Q: A tyrosine stands out at the site on our target, a KOW domain-containing protein from Bacillaceae. The binder is an antibody Fv.

The target sequence: MEEQDKEKEIEIEKPPVEIGETVTITKGEYKGEDAKVIAVYTNSIAVELNKMQKDGTLARTVFSHKEYKLKKN

The starting binder: VH: EVQLVQSGAEVKKPGSSVKVSCKASGGTFSQFIISWVRQAPGQGLEWMGGISIIIDRTNYAQKFQGRVTITADESTSTAYMELSSLRSEDTAVYYCARLGGQINGENSWGQGTLVTVSS VL: NFMLTQPHSVSESPGKTVTISCTRSSGSITDDYVYWYQQRPGSAPTTVIYRNNKRPSGVPDRFSGSIDSSSNSASLTISGLKTEDEADYYCQSFDDIRFVTVFGGGTKLTVL

Structure prediction before any mutation:
Amino acid sequence: MEEQDKEKEIEIEKPPVEIGETVTITKGEYKGEDAKVIAVYTNSIAVELNKMQKDGTLARTVFSHKEYKLKKN
Amino acid sequence: EVQLVQSGAEVKKPGSSVKVSCKASGGTFSQFIISWVRQAPGQGLEWMGGISIIIDRTNYAQKFQGRVTITADESTSTAYMELSSLRSEDTAVYYCARLGGQINGENSWGQGTLVTVSS
Amino acid sequence: NFMLTQPHSVSESPGKTVTISCTRSSGSITDDYVYWYQQRPGSAPTTVIYRNNKRPSGVPDRFSGSIDSSSNSASLTISGLKTEDEADYYCQSFDDIRFVTVFGGGTKLTVL
Repeated sequence: MEEQDKEKEIEIEKPPVEIGETVTITKGEYKGEDAKVIAVYTNSIAVELNKMQKDGTLARTVFSHKEYKLKKN
Repeated sequence: EVQLVQSGAEVKKPGSSVKVSCKASGGTFSQFIISWVRQAPGQGLEWMGGISIIIDRTNYAQKFQGRVTITADESTSTAYMELSSLRSEDTAVYYCARLGGQINGENSWGQGTLVTVSS
Repeated sequence: NFMLTQPHSVSESPGKTVTISCTRSSGSITDDYVYWYQQRPGSAPTTVIYRNNKRPSGVPDRFSGSIDSSSNSASLTISGLKTEDEADYYCQSFDDIRFVTVFGGGTKLTVL
């Protein structure tokens, strides 16, 4: 068996979205809502939702890369 | 680069609590995920839990659920781990760390804090 | 949840090559990056491999990491062994969807 092909190794140097971009949630209780990307991880993103919390800050949560799509310009 | 500096060693009695601090310098603290990892004498590394600063979410290993509390203070760039109801088997070195899993981030380990639990 | 399994100990002579395995119990080893830490006695761990196969600045190129999908494992390979490489080595993965960290049990490397 040959050594593992480099193409089989996952390269995550270009994430599917960048911090500051807007995504639309495609699954779960926030389906259809837009959110701002505030952190990008290997399999997920952290976002800020347009939902005010009682301390005056916007709600933040995590979505897998399969649970959103980049909002079109 | 990012440095993590922990509070000093502690000697505790069974049944008490300990709170270890972890001050970060460098980088952007709000984007950190800070984990707490302990190591009993002669044993391996044991993940206790962690906090994502930016979403203010904590996760705890099931073994420690109910005894550990992990918090952070963004104004001082400091994370905390409090372990309650201490027993002799909680004697260990406690590390804070930025473990692998951030895109483009390098890992960071604190110097460790020895907590000794004895009567 | 998954576990990462390492051999308890490995040994090899100076100048030789050693490979330390890290086998994932469920899901694919390619689902999450693997990180490797070196820990000398009395010291905090330090990173020797990140994101499967990358070396931090200052880590000698005789340290390398690899992934093997067919055995569902990662490997740390140290060539040209030196006595200073005698340490404990841990693999680690992070599930950033569940925010769960998994460590291997650790491998004691003895250089005889």

How should I read the results?

A: Every structure and outcome here reflects a computational prediction of the interface, not a laboratory measurement. Binder residues carry VH or VL, and unprefixed residues are the target's. Numbering runs sequentially along each chain, not by an antibody scheme. Each round modifies the running best, initially the starting design.

Q: What comes of VH S52->I/VH I103->H, in CDR-H2 and CDR-H3?

A: The pair is predicted to stabilize the complex and becomes the running best. VH S52 only grazes Y41, whereas isoleucine packs against it, plausibly giving the ring a better nonpolar partner. VH 103 goes from touching V40, Y41 and T42 to touching P15 and V40. The binder shifts, giving up some VL contacts, while VH Q31 reaches A39 and VH G101 forms a backbone-to-backbone hydrogen bond with T42. Neither substitution can be credited alone.

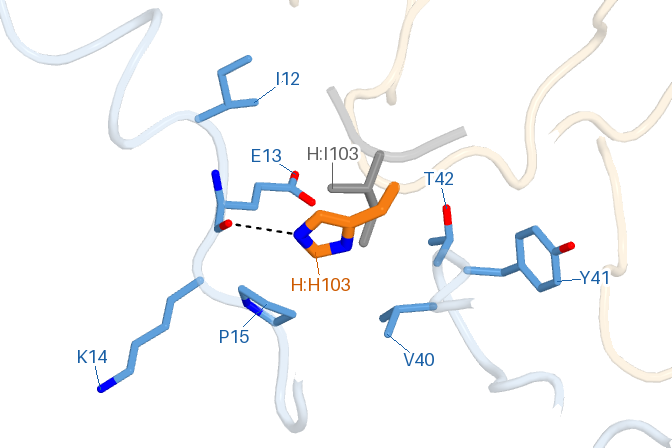
VH I103->H near P15, V40, Y41 and T42, with the old side chain gray, the new one orange and target residues blue. Only one of the repeated predictions is pictured each time, with dashes for its possible hydrogen bonds; only those that persist from model to model count as bonds in the text.

Q: And VH Q31->F/VL D96->M, in CDR-H1 and CDR-L3?

A: That scores far below the running best. The phenylalanine trades A39 for I19 and makes a backbone hydrogen bond to Y41. Methionine lies against N43 and S64 but lacks the aspartate's hydrogen bond to the N43 backbone. Added nonpolar contact may be poor compensation for that bond.

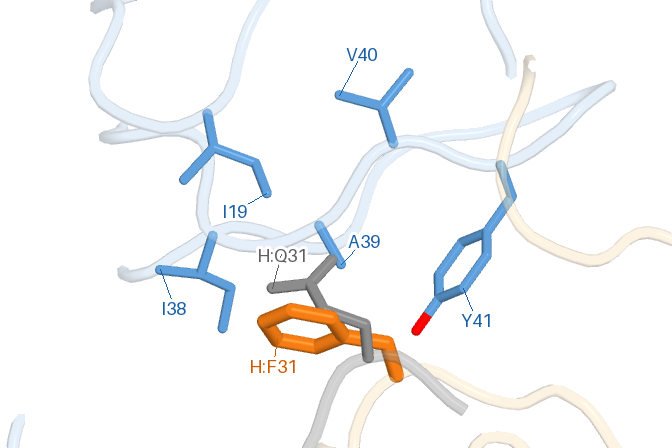
VH Q31->F beside I19, A39 and Y41.

Q: How does VH I33->T/VH G101->P fare, in CDR-H1 and CDR-H3?

A: It is predicted to diminish binding and is dropped. The smaller, more polar threonine loses isoleucine's contact with Y41, and VH I52 leaves that residue too. Proline touches Y41, as VL D96 and VL F99 now do, but glycine's backbone bonding to T42 disappears. Proline's rigid ring and missing amide hydrogen could explain that loss.

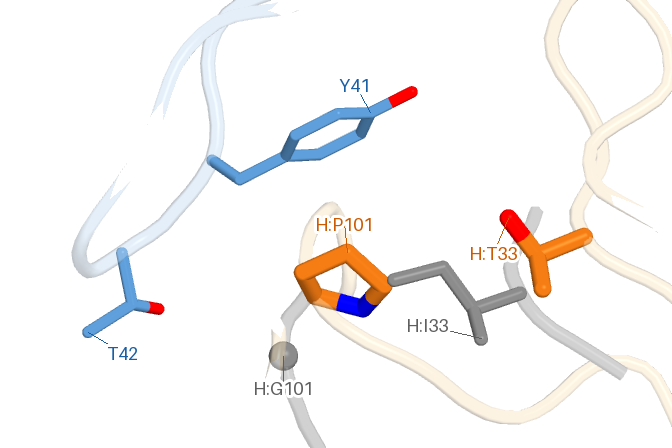
VH G101->P and VH I33->T with Y41 and T42.

Q: What about VH I54->W/VH H103->M, in CDR-H2 and CDR-H3?

A: This round is predicted to destabilize the complex severely. In the running best, VH I54 rests on I38 and A39 and hydrogen bonds through its backbone to R60, while VH H103 covers P15 and V40. The variant cannot be placed reliably, so there are no new contacts to interpret.

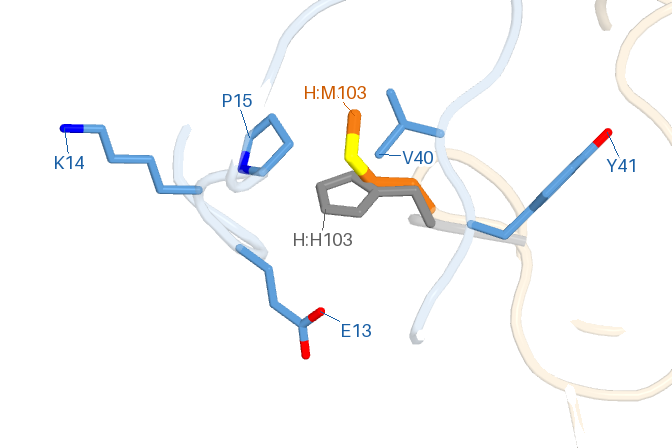
VH H103->M overlaid on the earlier design's pose, near P15, V40 and Y41.

Q: Suppose VH 103 returns to isoleucine alongside a CDR-H2 change, in VH I55->W/VH H103->I?

A: The result falls far below the running best. VH I55 spans R60, T61 and V62; tryptophan keeps only the latter two, and VH R57 loses its hydrogen bond to T61. The restored isoleucine exchanges P15 for Y41. Bulk against the strand, the loss of P15, or both may be responsible.

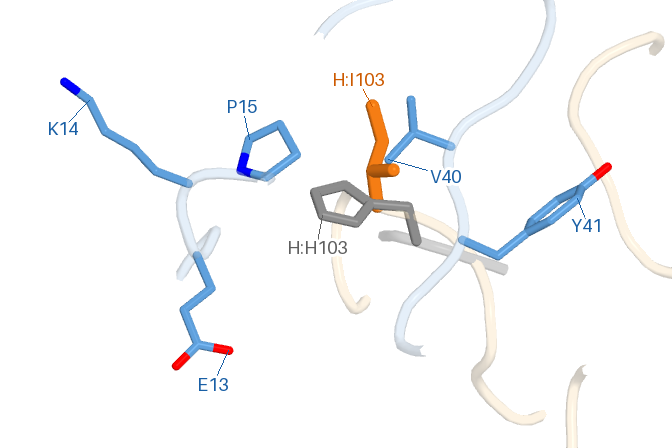
VH H103->I with P15, V40 and Y41.

Q: What happens with VH I54->Y/VL D96->H?

A: Predicted binding diminishes sharply. No trustworthy pose emerges, so the fate of VH I54's packing on I38 and A39, and of VL D96's bond to the N43 backbone, is unknown. Both substitutions put rings where compact side chains sit, which may be hard to accommodate.

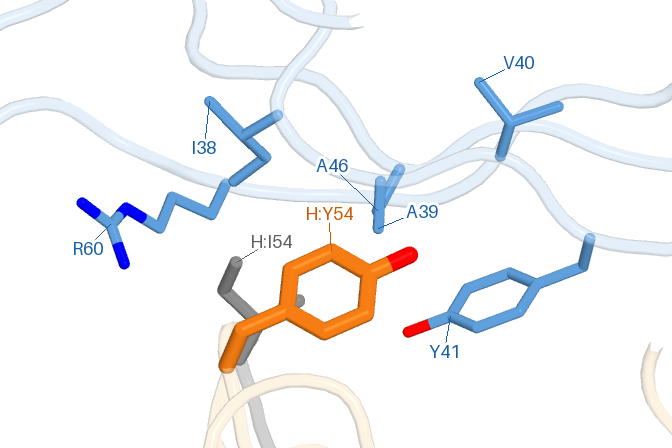
VH I54->Y superimposed on the earlier design's pose, among I38, A39, A46 and R60.

Q: And VH I33->P/VH Q102->I, in CDR-H1 and CDR-H3?

A: It scores far below the running best. Proline retains the contact with Y41, and the new isoleucine packs against V40, Y41 and T42, where glutamine merely brushes the last two. However, VH Q31 leaves A39, and the backbone-to-backbone bond between VH G101 and T42 breaks. The extra packing seems not to repay those losses.

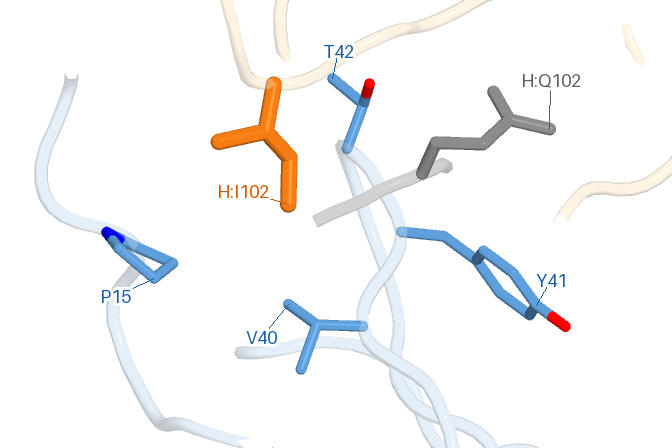
VH Q102->I near V40, Y41 and T42, with the old binder overlaid on the new pose.

Q: What does VH Q31->S/VL D31->K do, changing the first CDR of each chain?

A: It is predicted to destabilize the complex greatly. Serine, perhaps too short, loses glutamine's contact with A39. VL 31 only skims N43 with either charge. The binder also moves, and VH G101 again loses its backbone-to-backbone bond with T42.

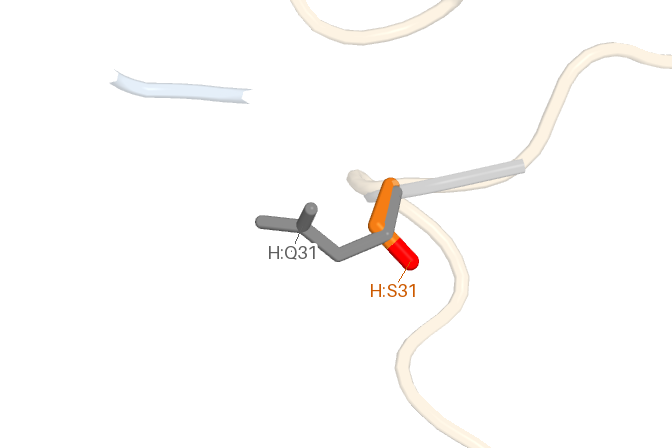
VH Q31->S with the old binder overlaid on the new pose and no target residue close enough to draw.

Q: How about VL T30->G/VL F99->I, in CDR-L1 and CDR-L3?

A: This pair is predicted to boost binding and joins VH S52->I/VH I103->H in the running best. Neither position holds a steady target contact just before or after the change, although VL F99 touches Y41 and V62 in the starting design. Elsewhere, VL D96 gains packing on Y41 and VH I54 leaves A39. The contacts do not really explain the gain; an indirect effect on loop shape is possible.

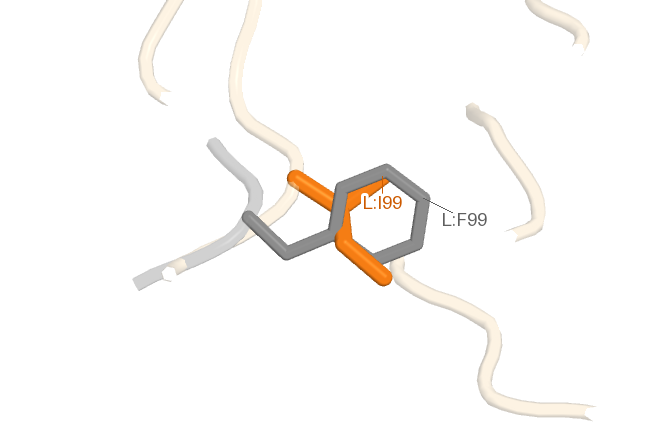
VL F99->I, with no target residue near enough to show.

Q: From there, what does VH Q31->Y/VL D96->N give?

A: A design that scores far below the new running best. There, VH Q31 packs on A39, hydrogen bonds to the I38 backbone and uses its own backbone to bond with Y41. Tyrosine keeps only the Y41 bond and leans on I19. Asparagine, although close to aspartate in size, loses VL D96's bonds to the T42 and N43 backbones, suggesting that the carboxylate suits this loop. VH Q102 also loses its backbone bond to T42.

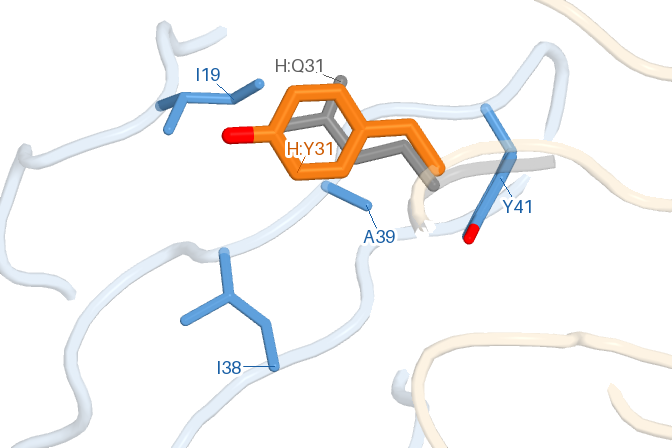
VH Q31->Y beside I19, I38, A39 and Y41.

Q: And VH I55->R/VL F94->H, in CDR-H2 and CDR-L3?

A: A large destabilization is predicted. Arginine keeps T61 and V62 but loses R60, perhaps because a long, positive side chain fits poorly beside another arginine. VL 94 has no lasting target contact in either form. The pose shifts and VH E74 gains a salt bridge with R60, but hydrogen bonds vanish from VH R57 to T61 and from both VH Q102 and VL D96 to T42.

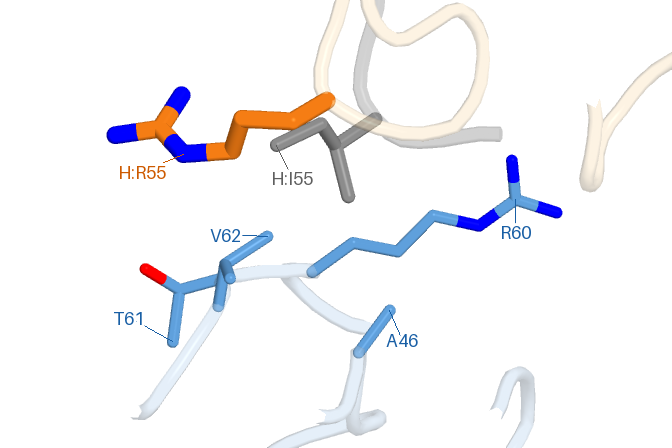
VH I55->R with A46, R60, T61 and V62.

Q: What of VH I55->V/VL I97->T, in the same two loops?

A: It scores about level with the running best, which stays unchanged. Valine, also branched and nonpolar, preserves the contacts with R60, T61 and V62. Threonine only brushes N43, S44 and S64, where VL I97 packs. New hydrogen bonds, from VL R51 to the I12 backbone and from VL D96 to S44, may offset that looser fit.

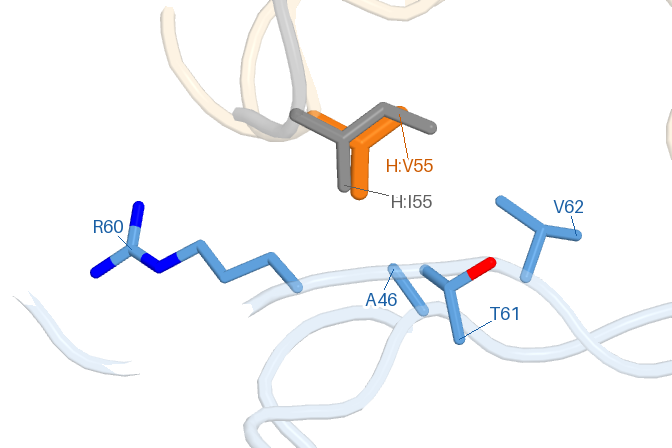
VH I55->V with A46, R60, T61 and V62.

Q: How does VH I54->W/VL D32->S turn out, pairing the tryptophan with a CDR-L1 change?

A: It is predicted to diminish binding greatly, and its position on the target is uncertain. Beforehand, VL D32 hardly reaches N43, while VH I54 engages I38 and R60. That makes the bulky tryptophan the likelier cause, though the round does not isolate it.

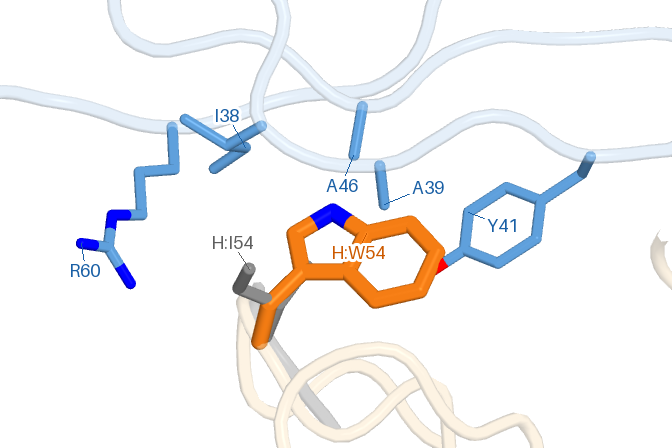
VH I54->W overlaid on the earlier design's pose, near I38, A46 and R60.

Q: What if we combine VH Q31->F/VL D96->H?

A: The combination scores far below the running best. Phenylalanine gives up I38 and A39 for I19. Histidine touches S64 in place of aspartate's network with Y41, T42 and N43. The shifted binder gains salt bridges from VL D31 to K66 and from VL K54 to E13, but these apparently cannot replace the central hydrogen bonds.

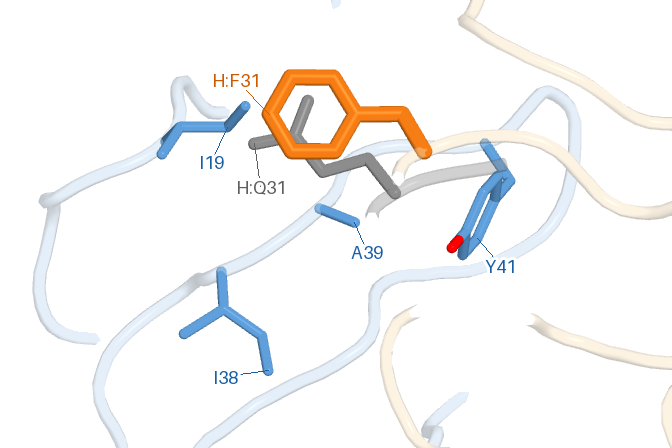
VH Q31->F among I19, I38, A39 and Y41.

Q: And VH Q31->F/VH G101->I?

A: That is predicted to destabilize the complex heavily. Phenylalanine touches I19 and A39 but lacks the bonds to I38 and Y41. Isoleucine preserves glycine's backbone bonding to T42, yet VH Q102 loses its bond to T42, VH H103 leaves P15, and VL D96 leaves Y41. A side chain at VH 101 may disturb its neighbors.

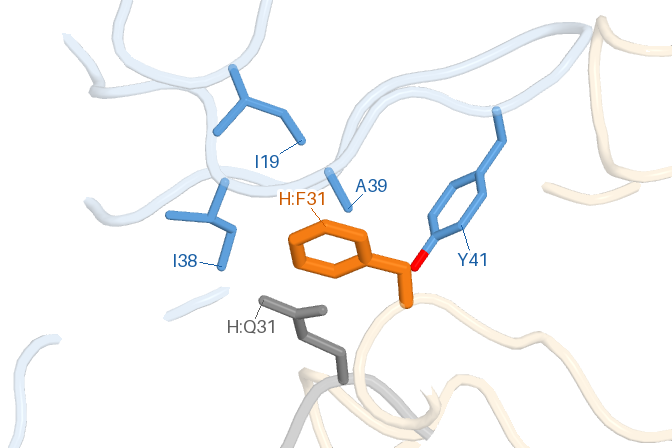
VH Q31->F next to I19, I38, A39 and Y41.

Q: What is the outcome for VH I54->L/VL D96->Y?

A: Predicted binding diminishes steeply. There is no dependable pose to compare with VH I54's hold on I38 and R60, or VL D96's on Y41 through N43. Leucine differs from isoleucine only in branching, so shape may matter at VH 54, but the tyrosine could equally account for the result.

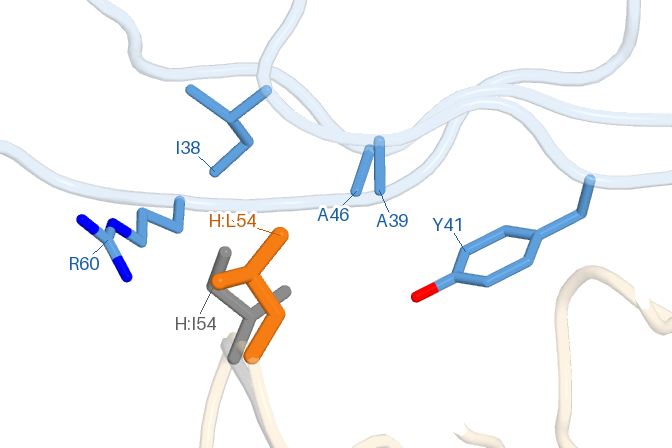
VH I54->L superimposed on the earlier design's pose, near I38, A46 and R60.

Q: Which design is best overall?

A: The one carrying VH S52->I/VH I103->H/VL T30->G/VL F99->I. It scores far above the start, and its predicted interface is moderately confident.

Its sequence: VH: EVQLVQSGAEVKKPGSSVKVSCKASGGTFSQFIISWVRQAPGQGLEWMGGIIIIIDRTNYAQKFQGRVTITADESTSTAYMELSSLRSEDTAVYYCARLGGQHNGENSWGQGTLVTVSS VL: NFMLTQPHSVSESPGKTVTISCTRSSGSIGDDYVYWYQQRPGSAPTTVIYRNNKRPSGVPDRFSGSIDSSSNSASLTISGLKTEDEADYYCQSFDDIRIVTVFGGGTKLTVL

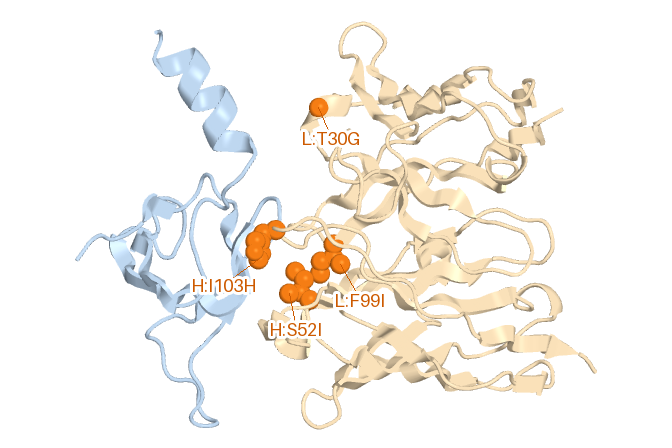
The whole final complex, with the target pale blue, the binder pale orange and side chains that differ from the start as orange spheres.

Q: So what does this target want from a binder?

A: The predictions favor compact nonpolar packing around a hydrogen-bonded loop. VH I33 and VH I52 meet Y41, VH I54 meets I38, and isoleucine or valine at VH 55 lies along R60 to V62. VH H103 covers P15 and V40, while VL I97 meets N43, S44 and S64. For polar contacts, they favor glutamine at VH 31 for the I38 backbone, arginine at VH 57 for T61, the backbones of VH G101 and VH Q102 for T42, and aspartate at VL 96 for the T42 and N43 backbones.

They disfavor aromatics or serine at VH 31, large side chains at VH 54 and VH 55, and replacing VH I33, VH G101 or VL D96. Because the substitutions come in pairs, these single-position preferences are inferences. Above all, the predictions argue against trading the hydrogen bonds at T42 and N43 for extra packing or outlying salt bridges.